Nanobody substitutions against a FaeA-like family protein

The target is a FaeA-like family protein from Enterobacterales.

Target sequence: MGGTMRSEKLPRQLKKQEILKTLHRLCKNRASVQGGKGYLPEPEHWPKTRELSDSCGVSIYTTRAILLQLVEEGKVIKSPKSLLNSLRWYVKEESEH

Starting nanobody, numbered sequentially along the chain: ELQLVESGGGLVQAGGSLTVSCAASGRYFSINTMGWSRQAPGKERELVAVIFDNGLIYYADTVKGRFTISRDNAKNTLYLQMNSLKPEDTAMYYCAADERSGLDFRYWGQGTQVTVSG

Every structure here is computed, and every verdict on binding comes from a prediction about the interface rather than a measurement.

The first mutant, Ser101Pro in the nanobody's CDR3, is computed to be neutral relative to the starting design. Serine hydrogen-bonds to the target's Lys92 and rests against it. Proline has no hydroxyl and gives up that bond, but it still touches Lys92 and also reaches the target's Gly74. The added packing may offset the lost polar contact. The starting design remains the baseline.

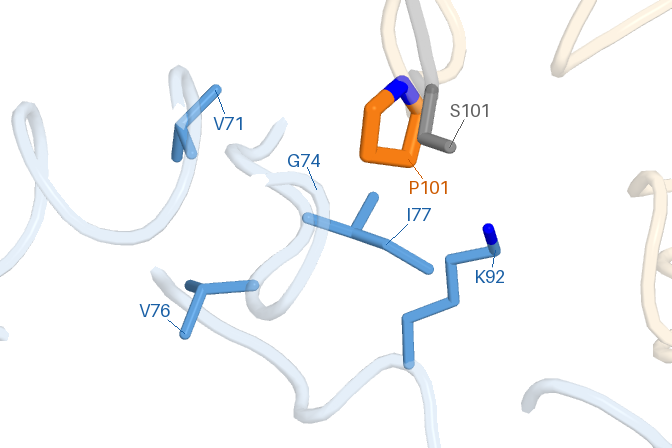
Ser101Pro, with the old side chain in gray, the new one in orange, and target residues Val71, Gly74, Val76, Ile77 and Lys92 in blue. Here and below, any dashes link polar atoms that lie close in one sampled model; the text counts only contacts that most of the models share.

Tyr59Asp, in CDR2, is expected to bind about as well as the baseline and is not kept. Aspartate lies against the target's Tyr39 just as tyrosine does, while the binder's Asn54 loses a hydrogen bond to the backbone of target Glu93. An aromatic ring appears to be dispensable at position 59.

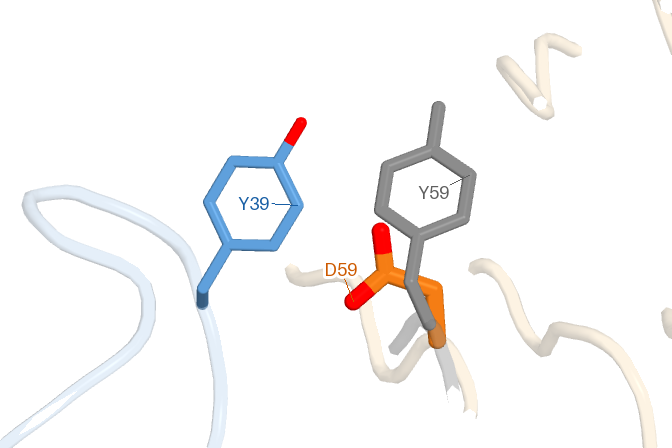
Tyr59Asp beside the target's Tyr39.

With Leu56Trp in CDR2, the nanobody is expected to be a much weaker binder. Leucine sits among the target's Gly38, Tyr39, Leu40 and Lys92, whereas the tryptophan mutant cannot be placed reliably on the target. The indole is probably too large for a space bounded by those residues.

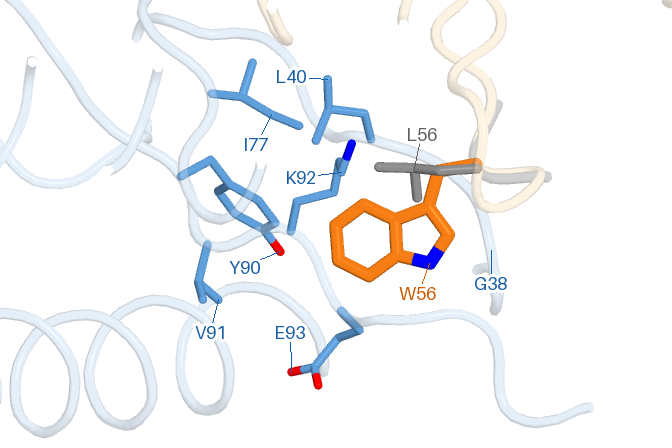
Leu56Trp with nearby target residues, including Gly38, Leu40, Ile77 and Lys92.

The CDR3 substitution Asp104Tyr is computed to be unfavorable. In the baseline, aspartate forms a salt bridge with the target's Lys78 and leans on Pro80. The mutant yields no dependable bound structure, so its contacts are unknown, but an uncharged tyrosine cannot supply that salt bridge, which is a plausible cost.

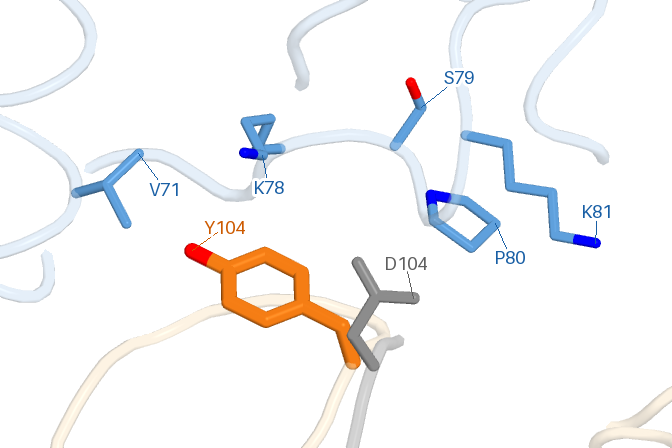
Asp104Tyr with target residues Val71, Lys78, Ser79, Pro80 and Lys81.

Tyr58Asn, in CDR2, is computed to be strongly unfavorable. The tyrosine lies across the target's Leu40, Glu42 and Pro43 and hydrogen-bonds to Glu42. With asparagine, the binding arrangement becomes uncertain. Asparagine can also form hydrogen bonds, but it likely lacks the reach and the broad, flat face that let tyrosine do both jobs.

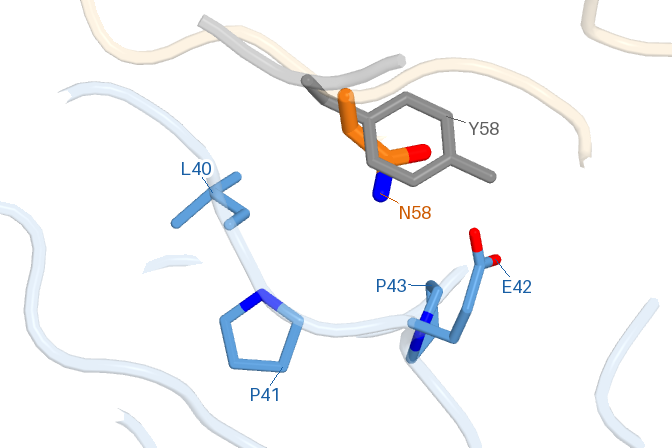
Tyr58Asn alongside the target segment from Leu40 to Pro43.

Ile57Leu, also in CDR2, leaves predicted binding essentially unchanged. Both residues make main-chain hydrogen bonds with the backbone of target Gly38 and Leu40, and both pack against Tyr39. Only the contact with the target's His97 disappears, which suggests that it matters little and that a similarly sized aliphatic side chain serves equally well. The baseline keeps isoleucine.

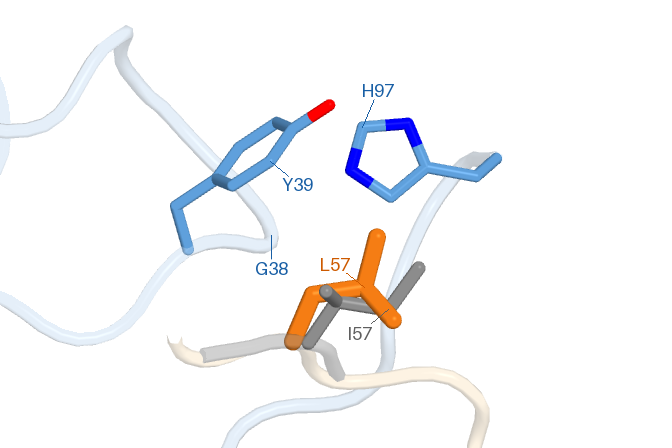
Ile57Leu with the target's Gly38, Tyr39 and His97.

The Asp104Leu mutant is expected to be a weaker binder. It removes the carboxylate that pairs with target Lys78, and the complex is too uncertain to tell whether leucine keeps the contact with Pro80. An aromatic and an aliphatic replacement fare alike, which points to the negative charge as the useful feature in this baseline.

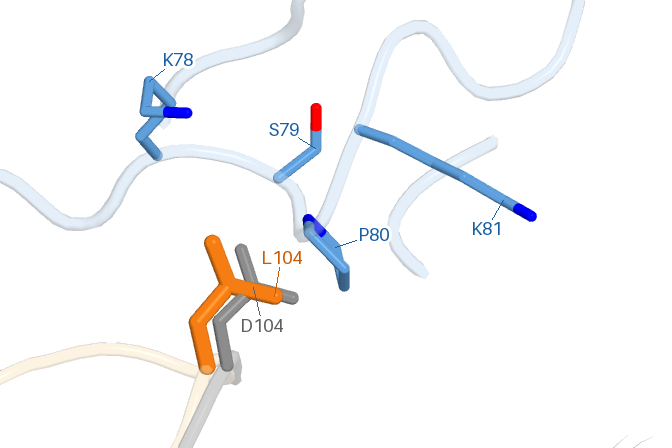
Asp104Leu near the target stretch from Lys78 to Lys81.

Ile57Arg is computed to be unfavorable. Isoleucine pairs its backbone with target Gly38 and Leu40 and touches Tyr39 and His97, while the arginine mutant settles into no convincing position. Since leucine is tolerated, the difficulty may lie in putting a long, charged side chain where a compact, nonpolar one meets Tyr39.

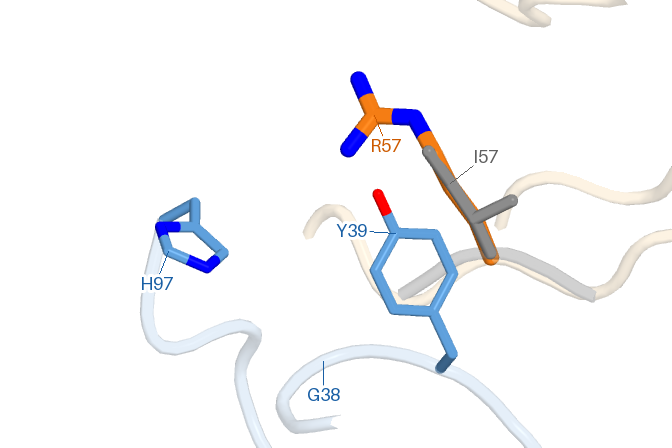
Ile57Arg next to target residues Gly38, Tyr39 and His97.

With Gly102Asp in CDR3, the nanobody is expected to be a stronger binder. Glycine only grazes the target's Ile77, whereas aspartate lies against target Lys78 and forms a salt bridge with it. The neighboring binder residue Ser101 shifts its packing from target Lys92 to Ile77 and gains a main-chain hydrogen bond with the Lys78 backbone. Farther away, binder Asn32 gains a hydrogen bond to Lys92, and binder Leu56 loses contact with target Tyr39 and Leu40. The new charge pair and backbone pairing presumably outweigh the losses. This mutant becomes the baseline.

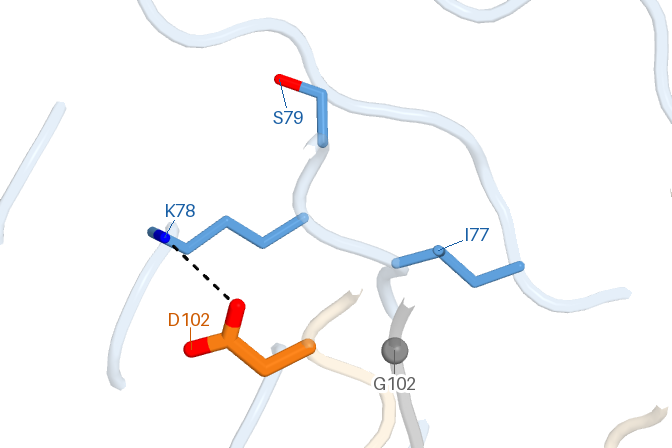
Gly102Asp with the target's Ile77, Lys78 and Ser79.

On that baseline, Ile57Tyr is computed to be strongly unfavorable. Tyrosine preserves the backbone bonds to target Gly38 and Leu40 and the contact with Tyr39. It adds packing against Gly38 and a hydrogen bond to the target's Lys37 backbone, and binder Lys64 now touches Tyr39 too. These contacts do not explain the result, and they show that a busier interface need not be a better one.

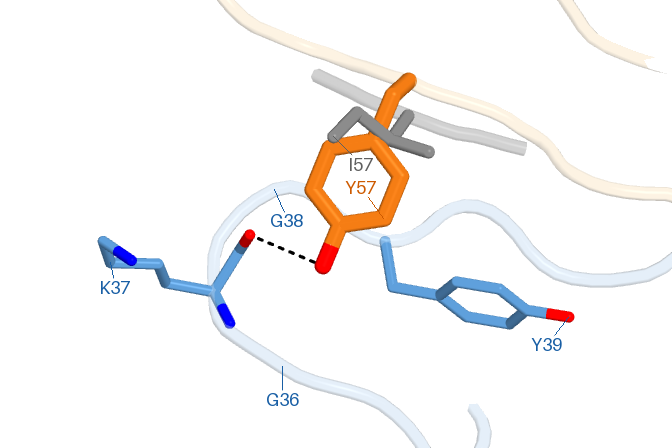
Ile57Tyr beside target residues Gly36, Lys37, Gly38 and Tyr39.

Arg100Pro, in CDR3, is expected to give a much weaker binder. Arginine rests on the target's Glu72 and forms a salt bridge with it, and no trustworthy complex emerges with proline. The substitution both removes the positive charge and restricts the loop backbone, so either effect could be responsible.

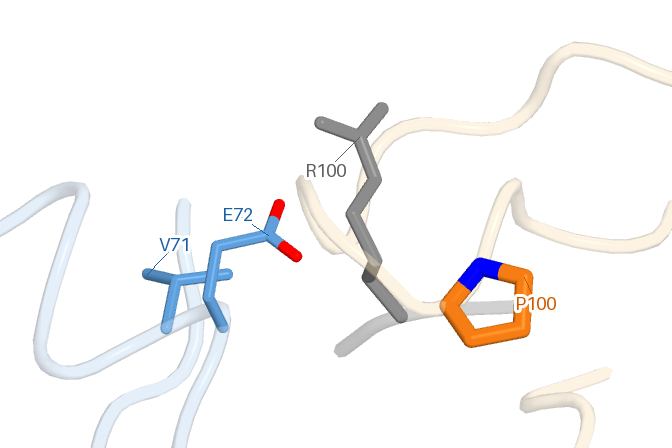
Arg100Pro laid onto the baseline's pose, with target residues Val71 and Glu72.

The CDR2 substitution Phe52Tyr is computed to be highly unfavorable. Phenylalanine nestles among the target's Leu40, Ile77 and Lys92, while the mutant's placement is unresolved. Tyrosine differs only by a hydroxyl, so this largely nonpolar site may have no room for the group, or no partner to compensate for burying it.

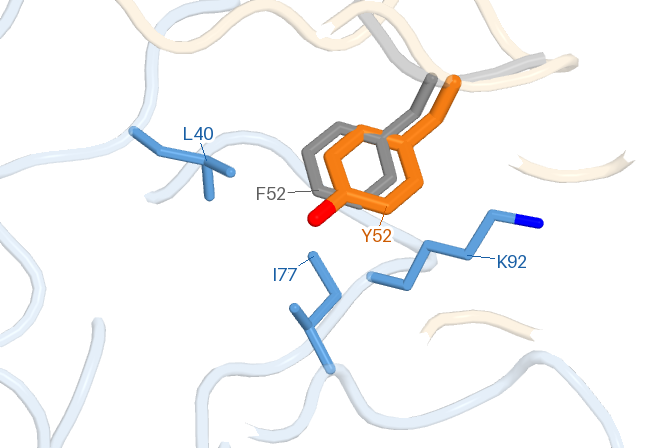
Phe52Tyr among the target's Leu40, Ile77 and Lys92.

At the same position, Phe52Ile is expected to weaken binding. Isoleucine still touches target Leu40, Ile77 and Lys92. Elsewhere, binder Leu56 regains contact with Leu40, binder Asp104 picks up a salt bridge to target Lys78 and packing on Pro80, and binder Asn32 loses its hydrogen bond to Lys92. The smaller, branched side chain probably fills the site less well than a flat ring, though staying nonpolar may be why it costs less than tyrosine.

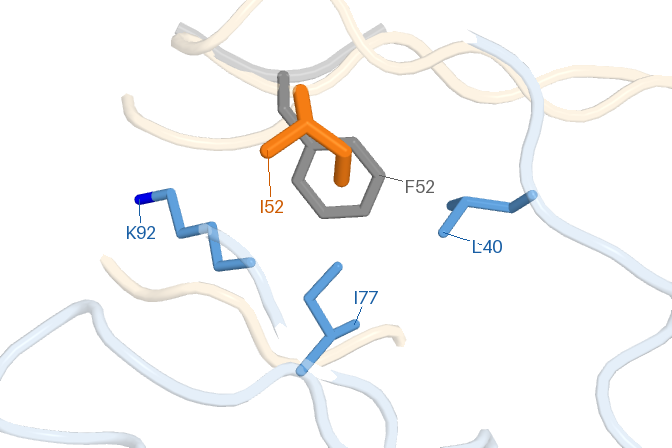
Phe52Ile with target residues Leu40, Ile77 and Lys92.

Tyr59Trp is computed to be unfavorable. The old and new rings both lie against the target's Tyr39, so the contacts offer no explanation. Given that aspartate is neutral here in the starting design, the position may accept a smaller side chain more readily than a larger one.

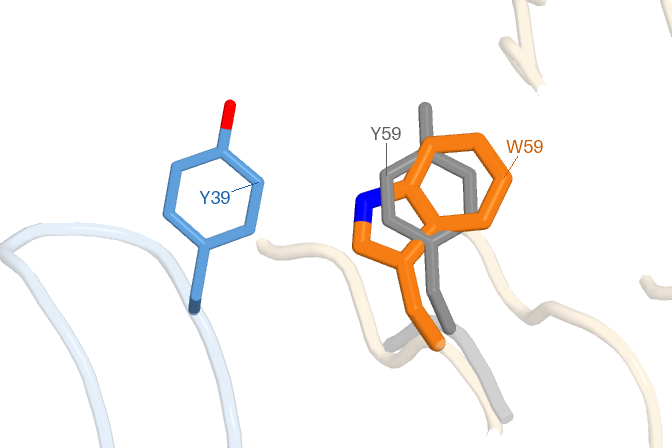
Tyr59Trp next to the target's Tyr39.

The Ser101Tyr mutant is expected to be a far weaker binder. In the current baseline, serine hydrogen-bonds to the backbone of target Val76, touches Ile77 and pairs its main chain with that of Lys78. With tyrosine, the prediction finds no reliable binding mode. A large ring likely cannot fit where the loop runs so close to the target's strand.

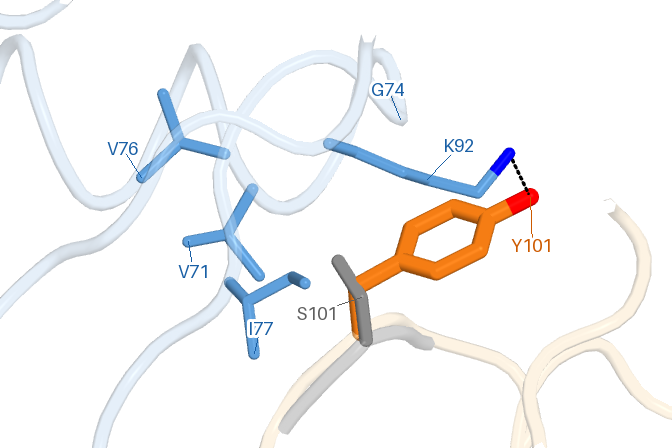
Ser101Tyr with the target's Val71, Gly74, Val76, Ile77 and Lys92.

Ser101Pro, now made alongside Asp102, is computed to be favorable. Proline gives up serine's hydrogen bond to target Val76 but keeps the backbone pairing with Lys78, and its ring packs against Val71, Gly74, Val76, Ile77 and Lys92. Binder Leu56 recovers its contacts with target Tyr39 and Leu40, while binder Asn32 loses its bond to Lys92. The same substitution is neutral in the starting design, so its benefit depends on Gly102Asp. One reading is that Asp102 seats the loop where a compact, nonpolar ring can fill the adjacent surface. The double mutant becomes the baseline.

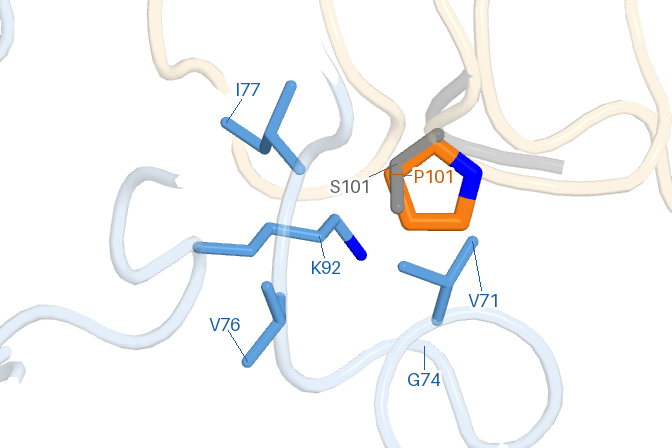
Ser101Pro amid target residues Val71, Gly74, Val76, Ile77 and Lys92.

Tyr28Phe, in CDR1, makes no appreciable difference to expected binding. Neither ring has a lasting contact with the target, which fits the indifference to losing a hydroxyl. Binder Leu56 stops touching target Tyr39 at no evident cost. The baseline retains Tyr28.

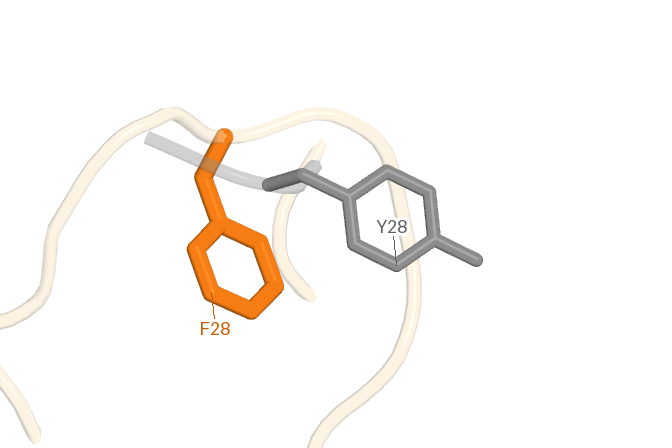
Tyr28Phe, with no target residue near enough to be drawn.

With Ile57Thr, the nanobody is expected to be a weaker binder than the baseline. Threonine maintains the main-chain bonds to target Gly38 and Leu40 and adds a hydrogen bond to the Gly38 backbone, but loses isoleucine's packing against Tyr39. The extra polar bond apparently does not repay the lost nonpolar contact, and the substitution is dropped.

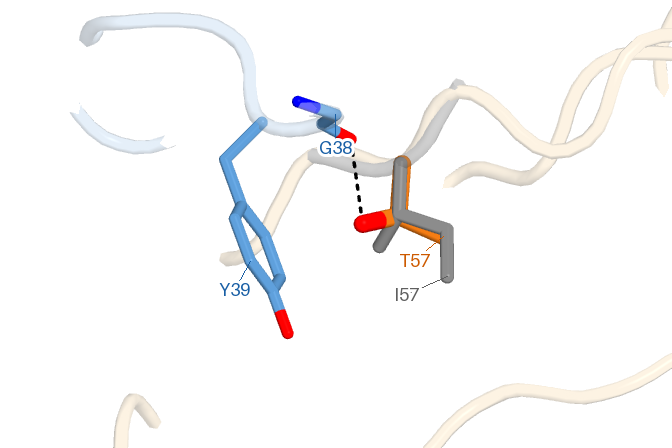
Ile57Thr beside the target's Gly38 and Tyr39.

The best design overall carries Gly102Asp and Ser101Pro. It is expected to be a much stronger binder than the starting nanobody, although confidence in its modelled interface is only moderate.

Final sequence: ELQLVESGGGLVQAGGSLTVSCAASGRYFSINTMGWSRQAPGKERELVAVIFDNGLIYYADTVKGRFTISRDNAKNTLYLQMNSLKPEDTAMYYCAADERPDLDFRYWGQGTQVTVSG

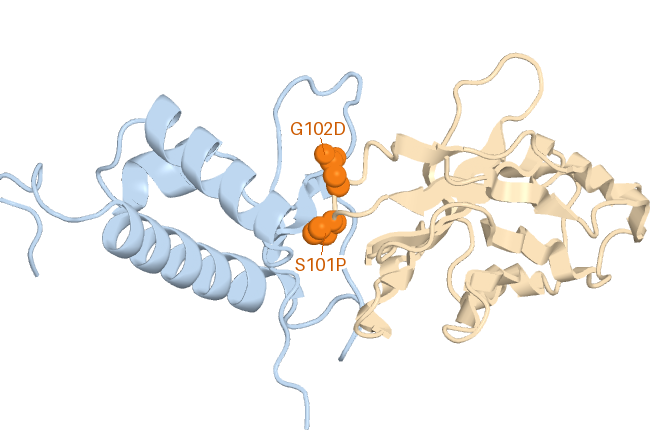
The whole final complex, with the target in pale blue, the binder in pale orange, and the Ser101Pro and Gly102Asp side chains as orange spheres.

The predictions favor a binder that holds two parts of this target: the loop from Gly38 to Glu42, mainly through CDR2, and the strand from Val76 to Lys78, mainly through CDR3. In CDR2, they favor phenylalanine at 52 between target Leu40, Ile77 and Lys92, leucine over tryptophan at 56, and tyrosine at 58 to cover the loop and hydrogen-bond to Glu42. Position 57 pairs its backbone with that loop and does best with a medium aliphatic side chain, isoleucine or leucine, against target Tyr39.

In CDR3, the predictions favor arginine at 100 opposite target Glu72 and aspartate at 102 opposite target Lys78, with proline between them once Asp102 is present. Aspartate is also preferred at 104 in the starting design, although in the final one it touches target Lys81 instead of pairing with Lys78. Binder Asp53 forms a salt bridge with target Lys92, and binder Leu103 packs against target Trp46, Ile77, Ser79 and Pro80, but their importance is untested.

The predictions disfavor larger aromatic side chains at binder positions 56, 57, 59 and 101, adding a hydroxyl or removing the ring at 52, shortening 58 to asparagine, placing a polar or charged residue at 57, and removing charges that pair with the target. What they reward is a matched charge and compact packing beside the target's strand, with the CDR2 side chains left in place.